Student: The target is an ABM domain-containing protein from Leptolinea. Its site is a largely helical surface with adjoining loops and strands, and the binder is a nanobody, numbered sequentially along its chain.

Target: MFLTTLHGHVSKENRRTLEESFAKKSKHPPEGLLQSFLIHDKQDKSDWQVISVWRSEEAYNEAKSSGLADTYEALFLEAGSQPERRHYDVQERFMRI

Starting binder: QVKLEESGGGSVQTGGSLRLTCAASGRTSSIFYMGWFRQAPGKEREFVSGIYPSPNYKGYADSVKGRFTISRDNAKNTVDLQMNSLKPEDTAIYYCAALVSNTGRYYGNSEAYWGQGTQVTVSS

Structure prediction before any mutation:
Amino acid sequence: MFLTTLHGHVSKENRRTLEESFAKKSKHPPEGLLQSFLIHDKQDKSDWQVISVWRSEEAYNEAKSSGLADTYEALFLEAGSQPERRHYDVQERFMRI
Amino acid sequence: QVKLEESGGGSVQTGGSLRLTCAASGRTSSIFYMGWFRQAPGKEREFVSGIYPSPNYKGYADSVKGRFTISRDNAKNTVDLQMNSLKPEDTAIYYCAALVSNTGRYYGNSEAYWGQGTQVTVSS
Repeated sequence: MFLTTLHGHVSKENRRTLEESFAKKSKHPPEGLLQSFLIHDKQDKSDWQVISVWRSEEAYNEAKSSGLADTYEALFLEAGSQPERRHYDVQERFMRI
Repeated sequence: QVKLEESGGGSVQTGGSLRLTCAASGRTSSIFYMGWFRQAPGKEREFVSGIYPSPNYKGYADSVKGRFTISRDNAKNTVDLQMNSLKPEDTAIYYCAALVSNTGRYYGNSEAYWGQGTQVTVSS
């Protein structure tokens, strides 16, 4: 399991566009994308992230090679800045049944 | 590399129409997003409209919804912005932008390219 994040600031007038675009793009996810979350900081409403959970790093790299990985990057450009991108290996997880 | 060239700017009266075109050349096969942004004197650059060729999603700033229409021709690598019912507050330099996918095992951001801009002036 492999996790990626996009982190950026979104102006007030662009937040609805970000939410609508995320919802539309989530209807056609790239192969190997298991989950995505669009979140914002509770105290700083301009501080937004997209968190994506991939089946594996290989699945992410295949989607990236085809230009399909993390198509949400443009949403932050539209909101005024390119996001900061980070990647994580998932070492351990817990799931409640 | 990608090069973007805007055209179609000019002067019109309030209520008039203009059509902007952005033509992309160079390594265009990895473009996954093209958008229009504008900057009025003394203001920050703002989003106007954007288009994703797959799955063909279009977005608009609230201030232009219903008046502006974005369209693309993937074979020609052009994106048009039809601007109707123009108002003085639409006066700005309009910039085209494109995002190009970084293929392979690249973990950084996509590359962003910008045109030089085209002036749109709407008089009373």

Tutor: Every structure and binding outcome here is computed, not measured.

Student: What's the verdict on the first round, Y33L+N102M+Y107E?

Tutor: Unfavorable: much weaker predicted binding. In the starting binder, CDR1's Tyr33 packs against target Ala74 and hydrogen-bonds to Glu78. In CDR3, Tyr107 bonds to target Glu57, while Asn102 grazes target Lys64. The variant has no reliable pose, so blame is unassigned.

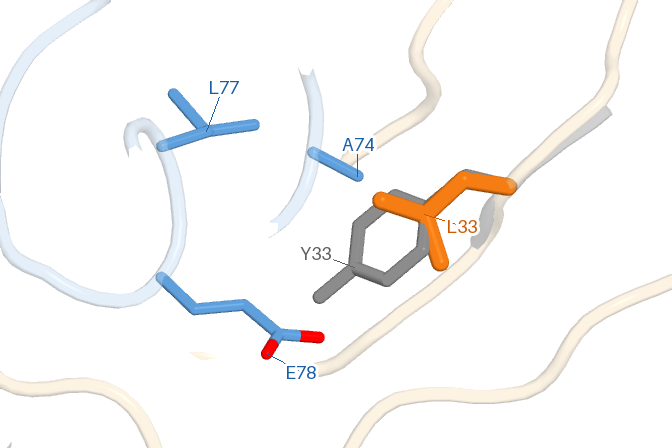
Y33L overlaid on the earlier pose near Ala74, Leu77 and Glu78, with the old side chain gray, the new orange and target residues blue. The close-ups each come from a single predicted structure, whose polar contacts are dashed; the text counts only contacts that most of the models share.

Student: Is G104Q+Y107W+S110G harmful or helpful?

Tutor: Harmful, as modelled. Binder Gly104 has no steady contact, but replacing Tyr107 and Ser110 removes hydroxyls that bond to target Glu57 and Glu73. That may matter, though the new pose is uncertain.

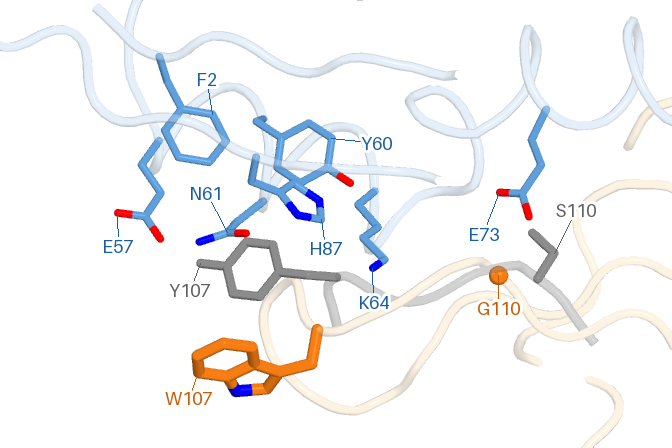
Y107W and S110G, with target Glu57, Glu73 and His87.

Student: Explain what S101Y+Y106P+A112Y does.

Tutor: It enhances predicted binding and becomes the working design. In CDR3, Ala112 only grazes target Gln82, whereas Tyr112 lies against Glu73, Leu77 and Gln82 and hydrogen-bonds to Glu73. Binder Tyr101 meets target Ser65, and Pro106 gives up faint contacts. Added packing plausibly helps, but no substitution earns sole credit.

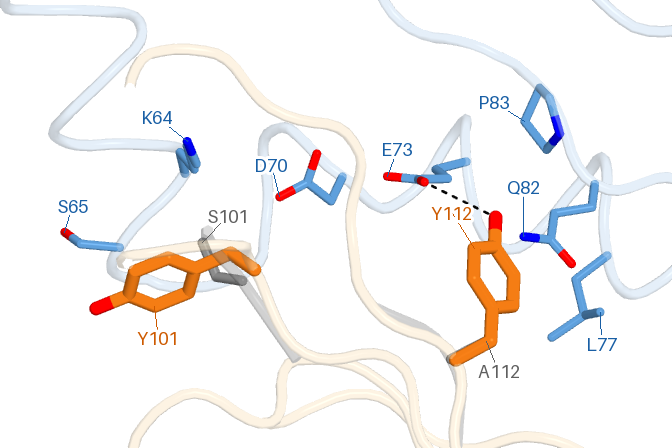
S101Y and A112Y near target Ser65, Glu73 and Leu77, with the old binder overlaid on the new pose.

Student: Does Y112F leave affinity intact?

Tutor: No, predicted affinity drops. Phenylalanine loses the bond to target Glu73 and most of the packing, suggesting that the hydroxyl helps seat the ring.

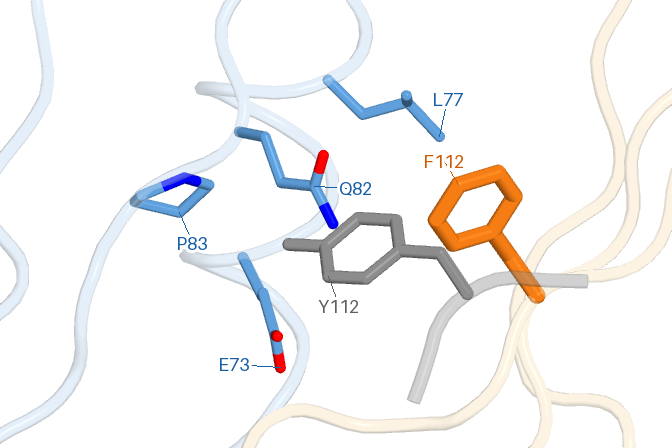
Y112F, with target Glu73, Leu77 and Gln82.

Student: What's the verdict on Y33F+K58R?

Tutor: Unfavorable: far weaker modelled binding, with no dependable pose. CDR2's Lys58 has no steady contact, so suspicion falls on losing Tyr33's hydroxyl bond to target Glu78, though that change isn't isolated.

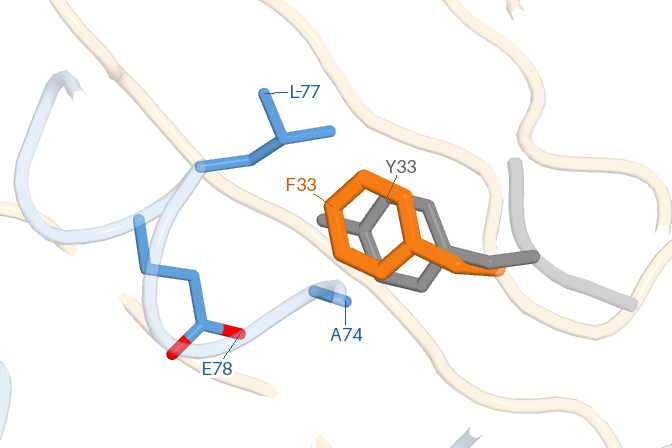
Y33F, with target Ala74, Leu77 and Glu78.

Student: Does Y57V+N109S harm or help?

Tutor: It is predicted to harm. In CDR2, Tyr57 rests against target Lys25, while the smaller valine meets His28 instead. Shortening binder Asn109 loses a bond to target Arg85's backbone. Either could contribute.

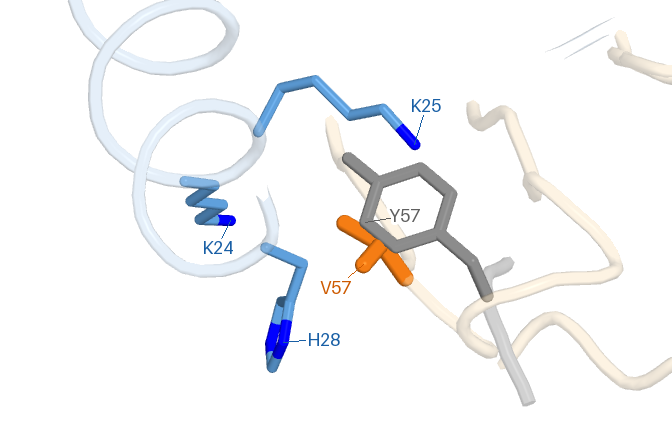
Y57V, with target Lys24, Lys25 and His28.

Student: What does Y33H+Y112W do?

Tutor: It severely impairs computed binding. The binder loses tyrosines that bond to target Glu78 and Glu73. Differently shaped rings may not reproduce those bonds, but the pose is too uncertain to tell.

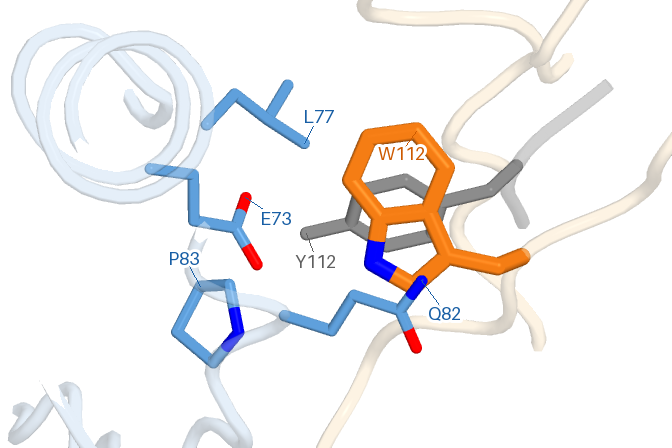
Y112W, with target Glu73, Leu77 and Gln82.

Student: Is affinity preserved with Y101R+Y107H+Y112A?

Tutor: No, it is expected to drop. Binder Arg101 gains a bond to target Ser65's backbone, but His107 lacks the bond to target Glu57, and Ala112 gives up target Glu73 and Leu77. The losses apparently outweigh the gain.

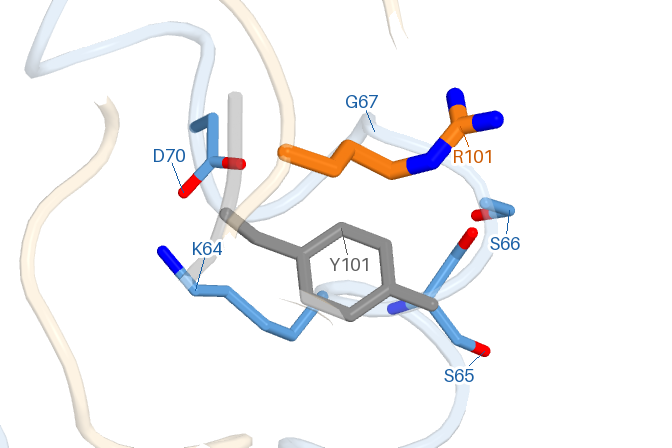
Y101R, with target Ser65 and Gly67.

Student: Your verdict on Y107H+S110H?

Tutor: Unfavorable: weaker predicted binding. Binder His107 bonds to target His87 instead of Glu57. His110 keeps serine's partner, target Glu73, and adds Lys64 and Asp70. These contacts don't readily explain the decline.

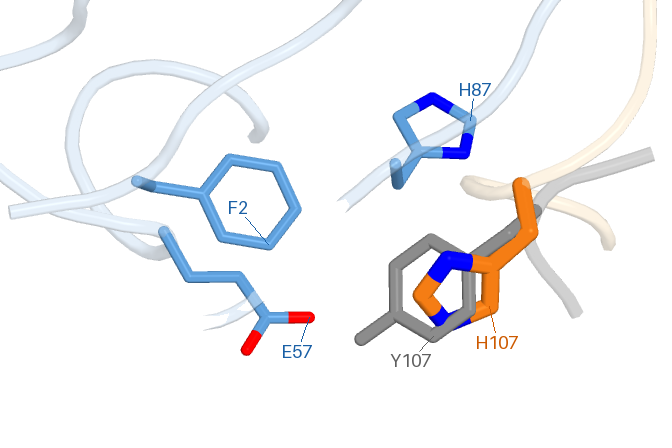
Y107H, with target Phe2, Glu57 and His87.

Student: Is F32L+Y52K+Y112W harmful or helpful?

Tutor: Very harmful in the prediction, with no trustworthy pose. Binder Phe32 normally contacts target Gly67 and Asp70, and Tyr52 contacts target Lys25, Thr71 and Ala74. A new lysine might repel Lys25, but the well-packed Tyr112 is replaced too.

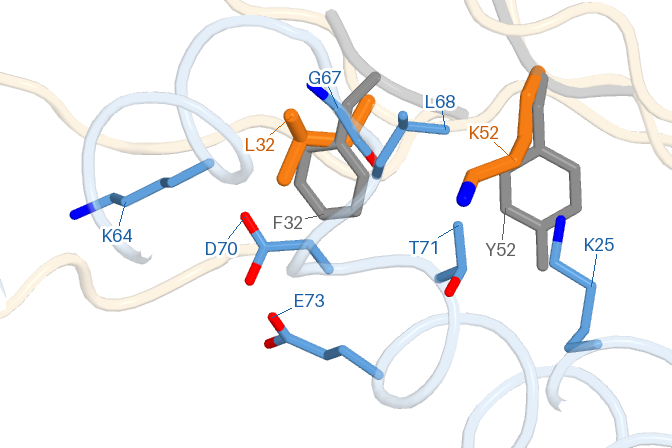
Y52K and F32L overlaid on the earlier pose, near target Lys25, Asp70 and Thr71.

Student: Explain the effect of Y33G+S110R.

Tutor: It greatly impairs modelled binding. Glycine removes the ring lying on target Ala74 and Glu78, while arginine replaces a compact partner of target Glu73. The new contacts are unresolved.

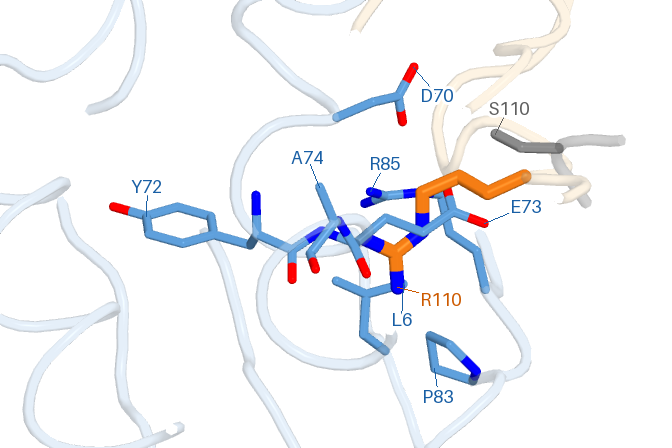
S110R overlaid on the earlier pose, near target Glu73 and Arg85.

Student: Does P53G+Y107E leave affinity intact?

Tutor: Yes, predicted affinity is about the same, so the working design stays. Binder position 53 has no steady contact either way. Glu107 loses the bond to target Glu57 but still meets His87, adding a backbone hydrogen bond. Tyrosine seems dispensable here.

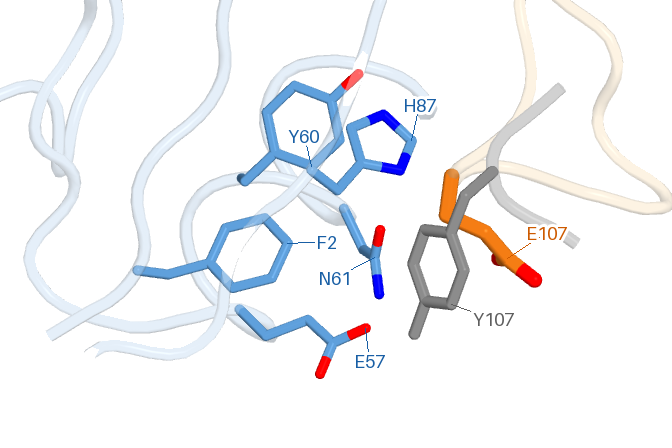
Y107E, with target Glu57 and His87.

Student: What's the verdict on S110P?

Tutor: Indifferent: no real predicted change, and it isn't kept. Proline packs against target Glu73 instead of hydrogen-bonding. Binder Tyr112 also loses its bond to Glu73, so neither bond appears essential in this setting.

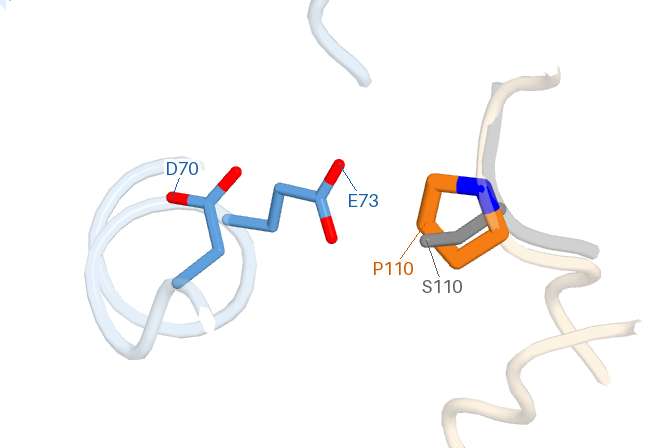
S110P, with target Asp70 and Glu73.

Student: Is S110R alone harmful or helpful?

Tutor: Very harmful, as computed, despite a salt bridge to target Glu73. Arginine brings positive charge near target Arg85, and binder Phe32, Tyr101 and Tyr112 each lose some packing. Repulsion and bulk are plausible causes.

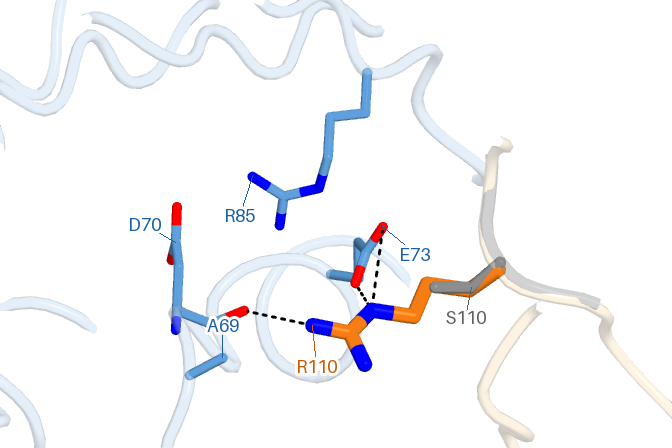
S110R, with target Glu73 and Arg85.

Student: What does Y52E+S54R do?

Tutor: It enhances predicted binding, and both substitutions join the working design. In CDR2, Glu52 trades some of tyrosine's contacts for a salt bridge with target Lys25, still touching Thr71. Arg54 reaches target Leu68, where serine has no steady partner. Charge pairing may help, but the effects aren't separated.

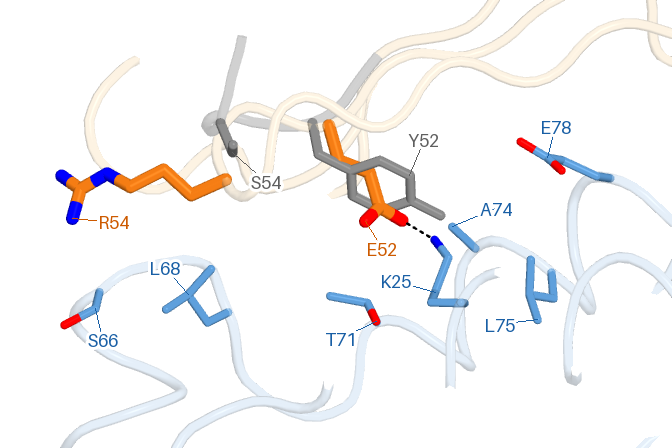
Y52E and S54R, with target Lys25, Leu68 and Thr71.

Student: Does affinity hold with Y107F?

Tutor: Yes, modelled affinity is roughly intact, though the change isn't adopted. Phenylalanine cannot hydrogen-bond to target Glu57 but nestles against it, Phe2 and His87. Again that bond looks optional.

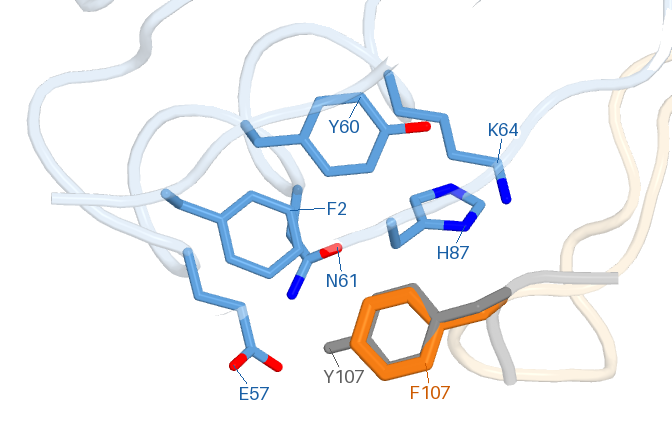
Y107F, with target Phe2, Glu57 and His87.

Student: And the verdict on P55I?

Tutor: Favorable: stronger predicted binding, so it is carried forward. CDR2's Pro55 only brushes target His28 and Leu68. Isoleucine packs against target Lys25 and His28, and its backbone bonds to His28. Binder Arg54 and Tyr57 also gain hydrogen bonds, so replacing rigid proline may let the loop settle better.

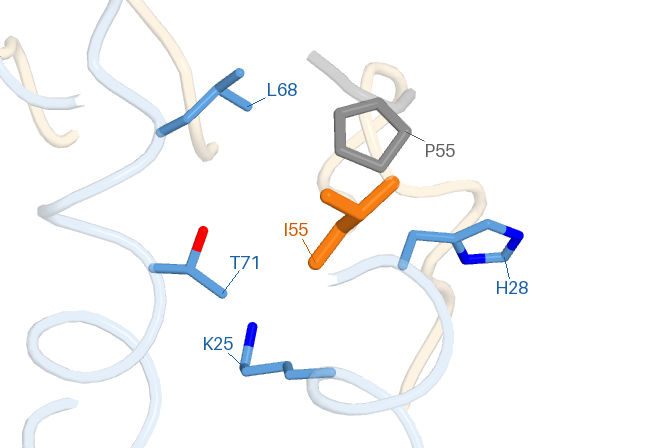
P55I, with target Lys25, His28 and Leu68.

Student: Is E52N harmful or helpful?

Tutor: Harmful, by prediction. Neutral asparagine loses the salt bridge to target Lys25 and the hydrogen bond to Thr71. This single substitution supports a role for glutamate's charge and reach.

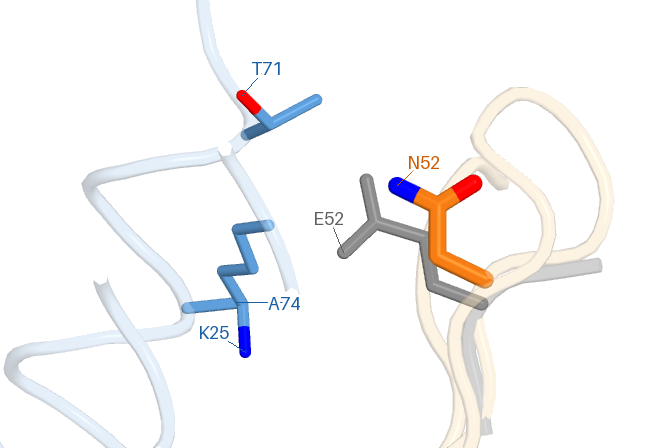
E52N, with target Lys25 and Thr71.

Student: Explain what Y57E+Y107L does.

Tutor: It sharply impairs predicted binding. Binder Tyr57 now bonds to target Ser21 and Glu78 and lies along Lys24 and Lys25; glutamate there touches only target His28. Leu107 loses the bond to target Glu57 but contacts Tyr60 and His87. Given the earlier tolerance at 107, losing Tyr57 is the likelier cause.

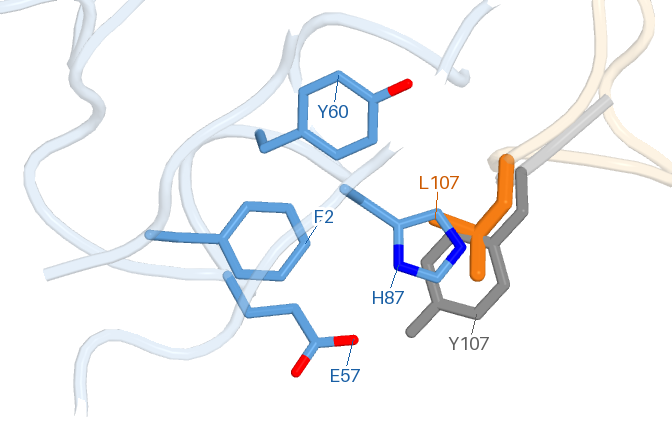
Y107L, with target Glu57, Tyr60 and His87.

Student: Which design comes out best?

Tutor: The one carrying Y52E+S54R+P55I+S101Y+Y106P+A112Y, with a confidently modelled interface and far better predicted binding than the start.

Final binder: QVKLEESGGGSVQTGGSLRLTCAASGRTSSIFYMGWFRQAPGKEREFVSGIEPRINYKGYADSVKGRFTISRDNAKNTVDLQMNSLKPEDTAIYYCAALVYNTGRPYGNSEYYWGQGTQVTVSS

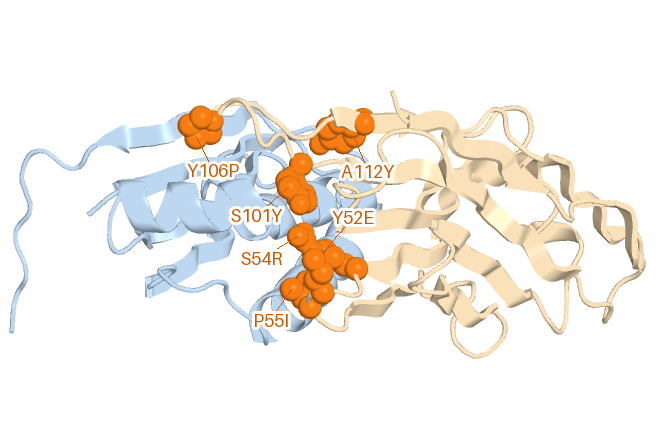
The final complex, with the target pale blue, the binder pale orange and changed side chains as orange spheres.

Student: What does this target want from a binder?

Tutor: The predictions favor nonpolar cover over target Ala74 and Leu77, with hydroxyls reaching nearby Glu73 and Glu78. Binder Tyr33, Tyr57 and Tyr112 share that work, supported by Phe37, Leu99 and Trp114, although only Tyr112 is tested alone. Near target Lys25 and His28, they favor an acidic side chain at binder position 52 and a branched hydrophobic one at 55.

Binder position 110 accepts compact serine or proline, and 107 tolerates phenylalanine or, alongside P53G, glutamate. The predictions argue against arginine at 110, asparagine at 52 and removing Tyr112's hydroxyl, and every combination replacing Tyr33 or Tyr57 fares worse.